Side-chain substitutions in a minibinder against peptide deformylase

The target was bacterial peptide deformylase.

Target sequence: MKYRILHYGEAELRKNCEPINEITEEIKQLVSDMFETMYDAKGVGLAAPQVGKNIRLAIIDIGDDPIVMINPEIIKKSGKETCLEGCLSFPGLSEKVERAIKVTAEYTDLSGDTYEIEAEGLLARAIQHELDHLDGIVFVDRISKARKIQIKNDLEAIKNGETLYEEEYEDEYDDEIDEDLE

Starting binder: MEETAREKIRKEFLEWLIRRKDVSPEDIEYLIRPKGSEVVIPPIVTALFLEFLKELNGGVLYF

Modelled complex:
């Protein structure tokens, strides 16, 4: 089953999620449905609040080995790096976000086993992004105040269910820079 | 039987990989290996998957 992905402005994105105390068949089915939802949307991560479930569950697939994180916690962080992030709840928007380069996280998988993972780079960024969702934090909360003002209209458009850009008219390079070069 | 969304995107990724001249047959083999294998995933395969997703999303990686 494919879920609707909630967009910025929907209340579920701002709730603190509840722990999962038992791995039921409903949780296993939700995980399967979340992966279907994420892959169809071509994302590398998804948190349960993005599908309207305020429980501490997230999934990540940045390659061949998908990760299911039940009740995840980051226990250690180190380093700083600023990179572009997009989010499925903010279609068409990407912003530079400072994150830790390395994290140590603990989580439970679907079999009930507990893992400790040392992640770096993109995986570390994905873990930090998804775990923020479980605390009601969205990535635009982590950009500068000045930048948030600059994108205010884009945020209002997303809130109202509008499409930010038509794909065929949006260029991958800066139009202002391109015009200056010619 | 219905093809899962994971199977579908992996199939699309494999088709995308085959069209590239800079991907070795060995790298492609990692994508079709049986599940549960303890084969280490080459970093190049992960990087190519992310490039594939970015290409589909107009340069945006959705976390």
């Amino acid at each position: 089953m494919k879920y609707r992905i909630l967009h910025y402005g929907e209340a579920e994105l701002r709730k603190n999620c509840e722990p999962i105390n038992e791995i039921t068949e409903e949780i296993k089915q939700l995980v399967s449905d979340m992966f279907e939802t994420m892959y169809d949307a071509k994302g590398v991560g998804l948190a349960a609040p993005q599908v309207g479930k305020n429980i501490r569950l997230a999934i990540i697939d940045i390659g061949d080995d998908p990760i299911v994180m039940i009740n995840p916690e980051i226990i250690k962080k180190s380093g700083k790096e600023t990179c572009l992030e997009g989010c499925l709840s903010f279609p068409g928007l990407s912003e530079k976000v400072e994150r830790a380069i390395k994290v140590t996280a603990e989580y439970t998988d679907l079999s009930g086993d507990t893992y400790e993972i040392e992640a770096e780079g993109l995986l570390a960024r994905a873990i930090q992004h998804e775990l923020d969702h479980l605390d009601g934090i969205v990535f635009v909360d982590r950009i500068s105040k000045a930048r948030k003002i600059q994108i205010k209209n884009d945020l209002e458009a997303i809130k109202n269910g509008e499409t930010l850009y038509e794909e065929e008219y949006e260029d991958e390079y800066d139009d202002e820079i391109d015009e200056d070069l010619e | 039987m219905e093809e899962t969304a994971r199977e579908k995107i992996r199939k699309e990724f494999l088709e995308w990989l085959i069209r590239r001249k800079d991907v070795s047959p060995e790298d492609i083999e990692y994508l079709i290996r049986p599940k549960g294998s303890e084969v280490v995933i080459p970093p190049i395969v992960t990087a190519l998957f992310l490039e594939f997703l970015k290409e589909l999303n107009g340069g945006v990686l959705y976390f």

All structures, and all verdicts on whether a substitution helped, hurt or preserved binding, were computed rather than measured.

1. The first mutant of the binder was p.Thr46Ala + p.Lys54Arg + p.Leu56Val. Thr46 had grazed target Ile62 and Gly63, Lys54 had no lasting partner, and Leu56 lay against target Lys42. Adding the three was predicted to tighten binding, and this mutant became the parent. Ala46 settled onto target Gly63, Val56 stayed on Lys42, and Arg54 remained free. Binder Glu12 gained a salt bridge to target Lys42, and binder Ala5 gained a backbone hydrogen bond to target Glu36 and contact with Asp40, while binder Phe49 lost target Ile62. Smaller side chains may have let the helices seat better, though no substitution was isolated.

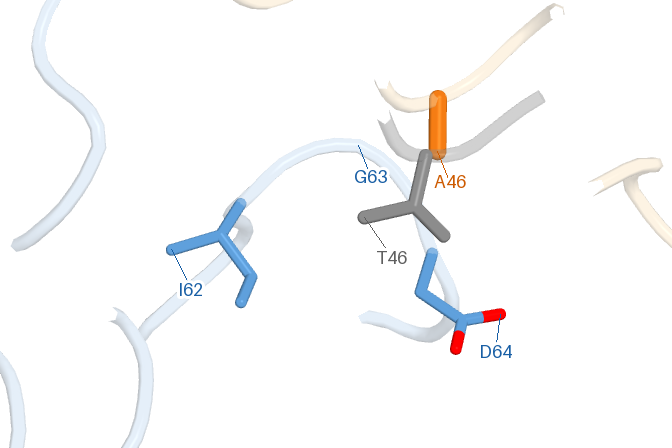
Binder p.Thr46Ala near target Ile62, Gly63 and Asp64, with the old side chain gray, the new one orange and target residues blue. Here and below, any dashes link polar atoms that lie close in one sampled model; the description keeps to bonds found in a majority of the models.

2. p.Phe63Trp enlarged the binder's last residue, which sat among target Val44, Glu85, Leu122, Arg125, Ala126 and His129. Carrying it, the binder was expected to attach less firmly than the parent. Tryptophan added hydrogen bonds to target Leu84 and His129, but binder Val60 and Leu61 lost target Ser94 and Leu122, respectively. The larger ring may have displaced the neighboring tail.

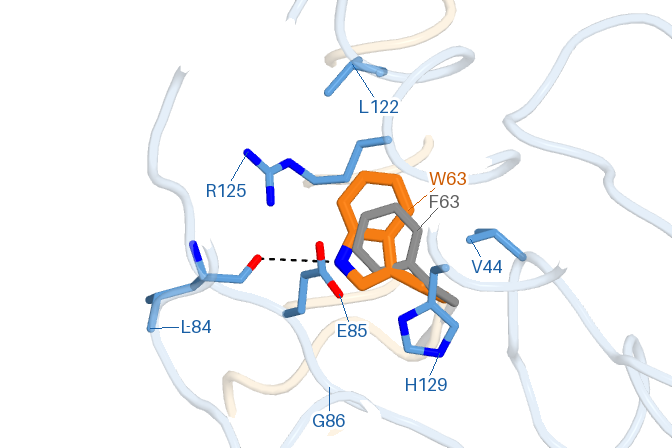
Binder p.Phe63Trp among target Val44, Leu84, Leu122, Arg125 and His129.

3. p.Arg6Trp + p.Glu12Gly altered the binder's first helix, where Arg6 rested on target Tyr39 and Glu12 paired with target Lys42. For this pair, the prediction was binding much like the parent's, so neither was kept. Trp6 still met Tyr39, although binder Ile9 no longer did, and the salt bridge vanished. That bridge seemed dispensable, unless tryptophan compensated.

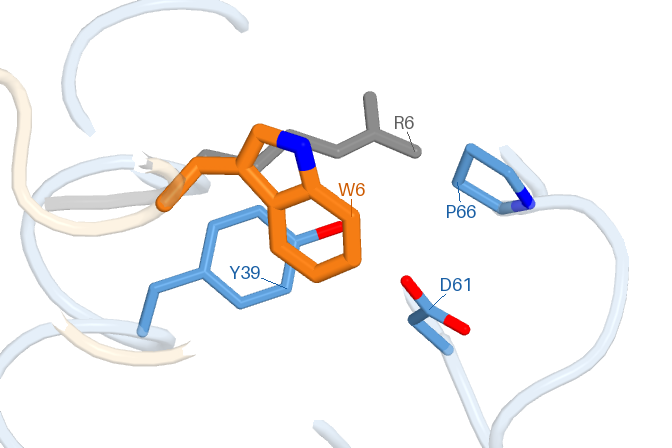
Binder p.Arg6Trp beside target Tyr39, Asp61 and Pro66.

4. p.Phe49Tyr put a hydroxyl on a third-helix ring that leaned on target Gly63. Adding it was predicted to make binding tighter, giving a new parent. Tyr49 reached target Ile62 as well as Gly63. No new hydrogen bond appeared, so a better fit of the ring was a plausible explanation.

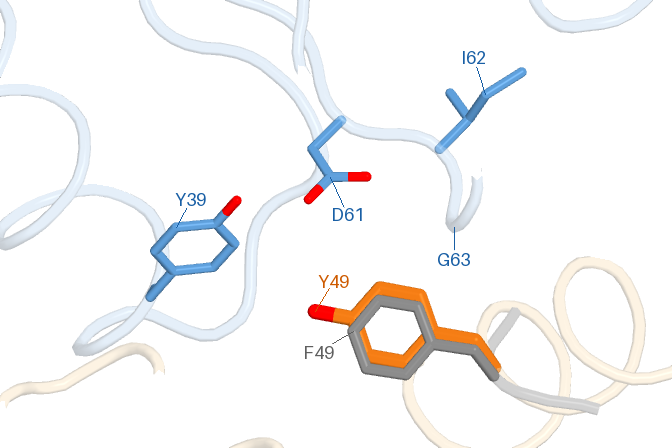
Binder p.Phe49Tyr with target Tyr39, Asp61, Ile62 and Gly63.

5. p.Ile41Leu changed a binder loop residue that touched target Asp64. With it, the binder was expected to hold about as firmly, and the parent stayed. Leu41 touched target Gly63 instead, apparently trading one peripheral contact for another.

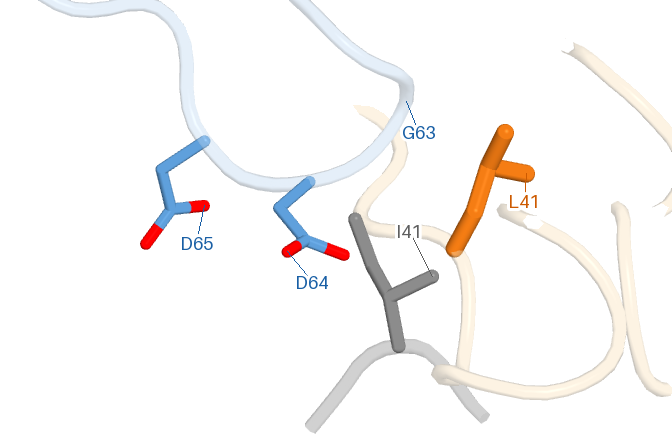
Binder p.Ile41Leu near target Gly63, Asp64 and Asp65.

6. p.Arg6Asp + p.Leu53Ile replaced an arginine lying against target Tyr39 and Pro66 and a third-helix leucine against target Lys42. As for predicted binding, it roughly matched the parent's, and the pair was dropped. Asp6 kept Tyr39, Ile53 only brushed target Lys42 and Val44, and binder Tyr62 lost its hydrogen bond to target Gly92. The tolerated reversal suggested that charge at position 6 mattered little.

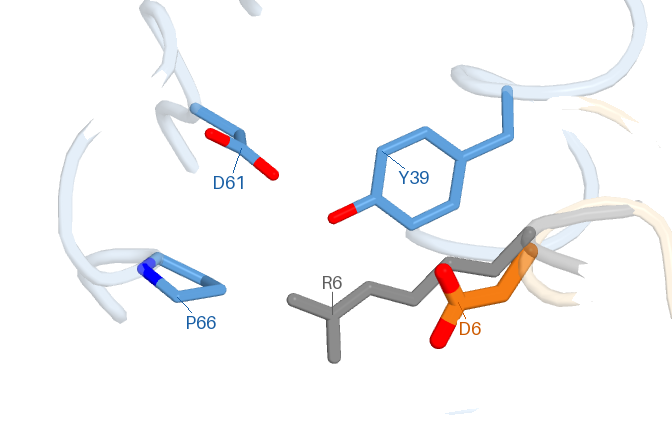
Binder p.Arg6Asp beside target Tyr39, Asp61 and Pro66.

7. p.Arg6Lys preserved the positive charge next to target Tyr39 and Pro66. Adding it made no appreciable difference to computed binding, so the parent stood. Lys6 retained only Tyr39, implying that the Pro66 contact contributed little.

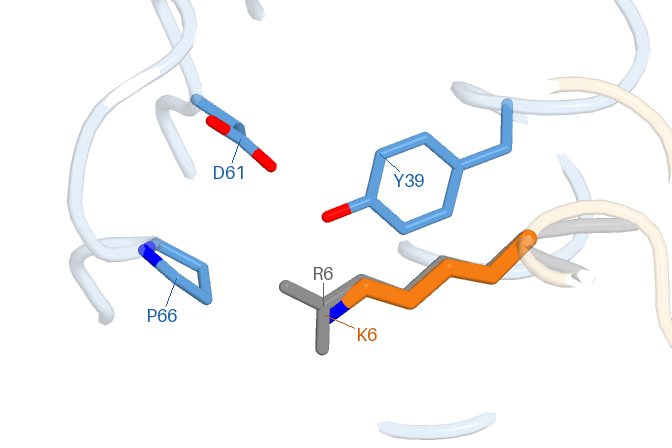
Binder p.Arg6Lys beside target Tyr39, Asp61 and Pro66.

8. p.Tyr49Thr + p.Val60Ile + p.Leu61Tyr spanned the third helix and tail. Tyr49 had covered target Ile62 and Gly63, Val60 touched target Ser94, and Leu61 touched target Leu122 while bonding to the Gly86 backbone. Carrying these, the binder was predicted to attach far less firmly, and they were discarded. Thr49 lost Ile62, while Ile60 added target Leu84 and Tyr61 added target Val44. Losing the ring at 49 or crowding the tail could each have been responsible.

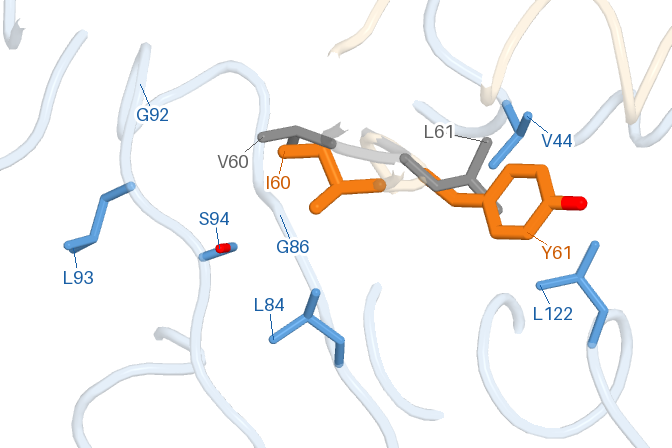
Binder p.Val60Ile + p.Leu61Tyr among target Val44, Leu84, Gly86, Ser94 and Leu122.

9. p.Tyr62Arg replaced a tail residue that lay across target Gly86, Cys87 and Leu88 and hydrogen-bonded to the backbones of Val44 and Gly92. Here, modelled binding was about the same as the parent's, and tyrosine stayed. Arg62 kept only Leu88 and the backbone bond to Val44, while binder Val60 picked up target Leu84 and Glu85. The main chain perhaps mattered more than the ring.

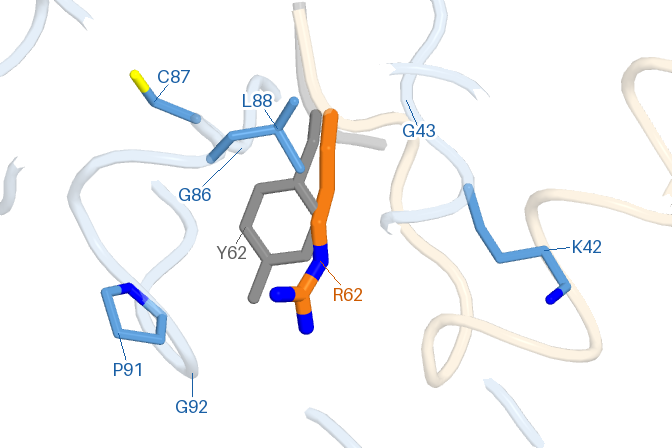
Binder p.Tyr62Arg near target Gly86, Cys87, Leu88 and Gly92.

10. p.Arg6Leu + p.Ile41Leu + p.Val56Leu changed the residues touching target Tyr39 and Pro66, Asp64, and Lys42, respectively. Adding them was expected to leave binding essentially unchanged, and none was retained. Leu6 kept Tyr39, Leu41 skimmed target Gly63, and Leu56 kept Lys42. Binder Glu12 lost its salt bridge, again without evident cost.

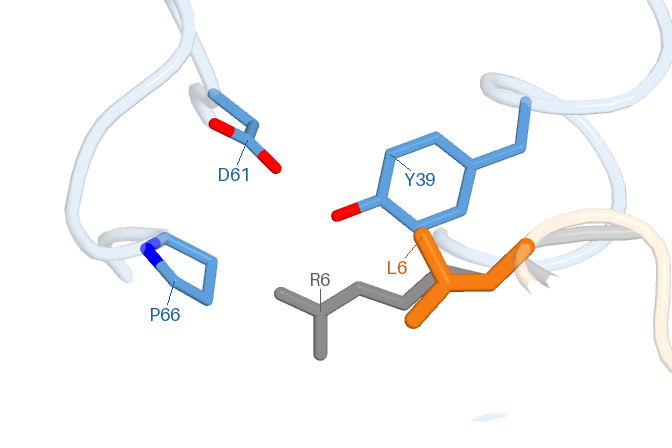
Binder p.Arg6Leu beside target Tyr39, Asp61 and Pro66.

11. p.Leu53Ala + p.Val56Met changed two third-helix residues that rested against target Lys42. With both, the binder was predicted to hold far less firmly, so the parent remained. No reliable bound arrangement emerged, leaving no contacts to interpret. Alanine may have removed support for the lysine's hydrocarbon stem, or methionine may have fitted poorly.

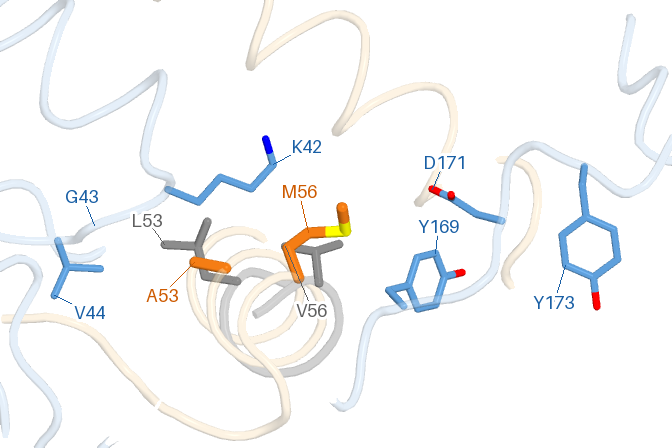
Binder p.Leu53Ala + p.Val56Met with target Lys42, Gly43 and Val44.

12. p.Thr4Asn + p.Ile41His altered two loop residues, Thr4 just reaching target Glu36 and Ile41 touching target Asp64. For this mutant, computed binding resembled the parent's, and it was not carried forward. Asn4 remained marginal and His41 found no stable partner, suggesting that neither position bore much load.

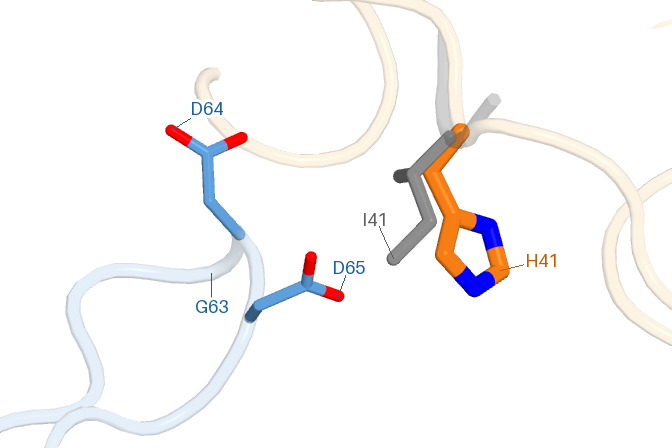
Binder p.Ile41His near target Gly63, Asp64 and Asp65.

13. p.Ala5His + p.Val56Ile enlarged an alanine nestled against target Glu36, Tyr39 and Asp40 and a valine on target Lys42. Adding them was predicted to make binding far weaker, and they were rejected. His5 lost Asp40 and the backbone hydrogen bond to Glu36, and reached target Ser32 and Phe35, while Ile56 kept Lys42. Histidine may have pushed the first helix out of place, although isoleucine could not be excluded as a cause.

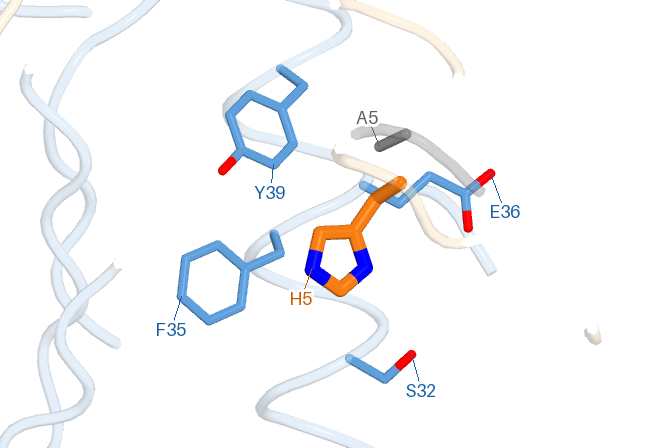
Binder p.Ala5His near target Ser32, Phe35, Glu36 and Tyr39, with the old binder laid onto the new pose.

14. p.Val56Tyr put an aromatic ring where valine had met target Lys42. Carrying it, the binder was expected to attach less firmly, so valine stayed. Tyr56 still touched Lys42, and the backbone of binder Phe63 gained a hydrogen bond to target His129. The contacts did not explain the decline.

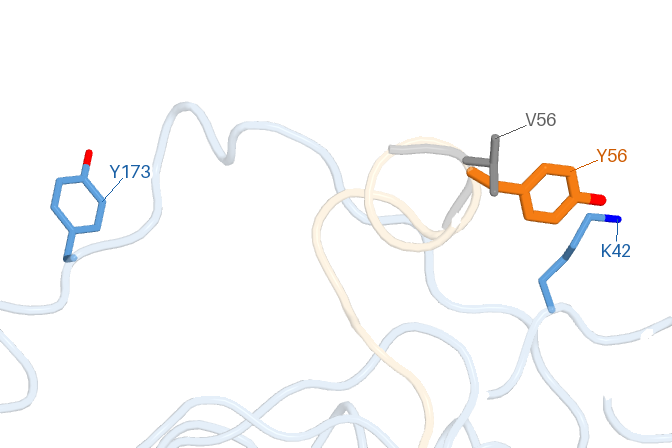
Binder p.Val56Tyr with target Lys42 and Tyr173.

15. p.Tyr62Lys removed the ring that touched target Gly86, Cys87 and Leu88 and bonded to Gly92. In this case, predicted binding was on a par with the parent's, and the parent was kept. Lys62 retained Gly86, Leu88 and the backbone bond to target Val44, and binder Val60 again gained target Leu84 and Glu85. As with arginine, preserved backbone pairing and the neighbor's extra contacts may have covered the loss.

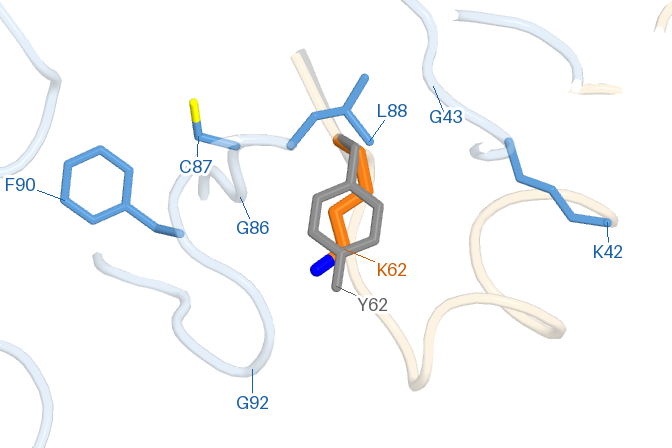
Binder p.Tyr62Lys near target Gly86, Cys87, Leu88 and Gly92.

16. p.Ala5Ser + p.Val60Glu + p.Leu61Phe changed the alanine against target Glu36, Tyr39 and Asp40, and the tail residues on target Ser94 and Leu122. Adding the set was computed to weaken binding greatly, and it was dropped. Those contacts survived and Ser5 added hydrogen bonds to Glu36, but binder Tyr62 lost its bond to target Gly92. An aromatic residue at 61 was a suspect shared with mutant 8, though serine or the new charge could also have hurt.

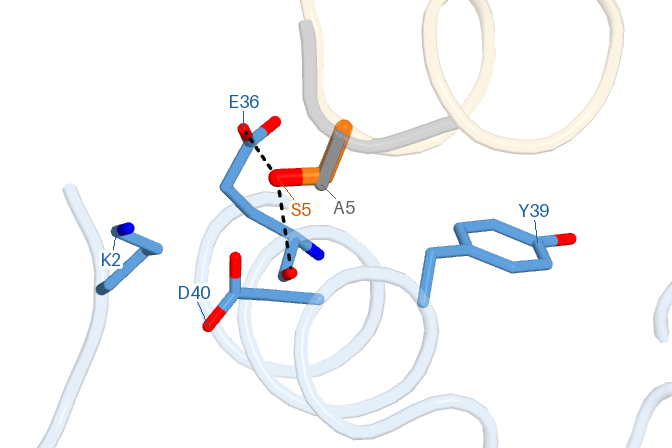
Binder p.Ala5Ser near target Glu36, Tyr39 and Asp40.

17. p.Arg20Lys + p.Leu50Ile changed a first-helix residue with no persistent target contact and a third-helix leucine against target Ile62 and Leu122. Carrying both, the binder was predicted to attach more firmly, and both were kept. Lys20 stayed off the interface, Ile50 kept the same partners, and binder Leu61 lost Leu122. Isoleucine's branching may have suited this hydrophobic patch, but the contacts did not establish why, and neither substitution was tested alone.

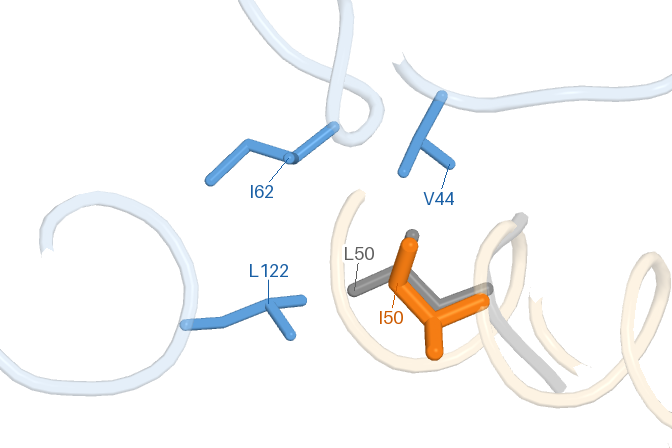
Binder p.Leu50Ile with target Val44, Ile62 and Leu122.

Mutant 17 was the best design overall, with predicted binding far better than the start's and a confidently modelled interface. It carried p.Arg20Lys + p.Thr46Ala + p.Phe49Tyr + p.Leu50Ile + p.Lys54Arg + p.Leu56Val.

Final binder: MEETAREKIRKEFLEWLIRKKDVSPEDIEYLIRPKGSEVVIPPIVAALYIEFLREVNGGVLYF

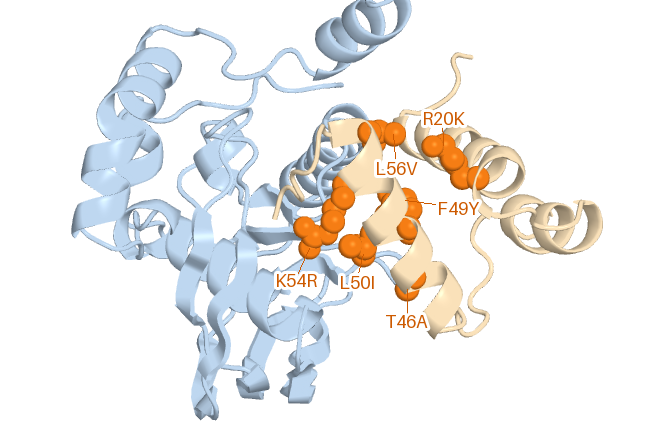
The final complex, with the target pale blue, the binder pale orange and side chains that differ from the start as orange spheres.

The predictions favored a binder whose tail, residues 61 to 63, paired its backbone with target Val44 and Gly86. Phenylalanine at 63 suited the pocket around target Leu122, Arg125 and His129 better than tryptophan. Val60 and Leu61 were safest left alone, whereas position 62 also accepted long, basic side chains.

On the binder's third helix, they favored tyrosine at 49 against target Gly63, the only gain traced to one substitution. Small Ala46 and branched, hydrophobic Ile50 and Val56 arrived in favorable combinations. Binder Ile9, Leu53 and Val56 surrounded target Lys42, whose backbone hydrogen-bonded to binder Asn57. On the first helix, a small alanine at 5 fitted against target Glu36, Tyr39 and Asp40. Binder positions 6 and 41 tolerated varied chemistry without benefit.

The predictions argued against Trp63 and Tyr56 directly. Less certainly, because these came in combinations, they argued against aromatics at 61, enlarging position 5, and shrinking 49 or 53. Extra hydrogen bonds were a poor guide, since several mutants gained them while predicted binding fell.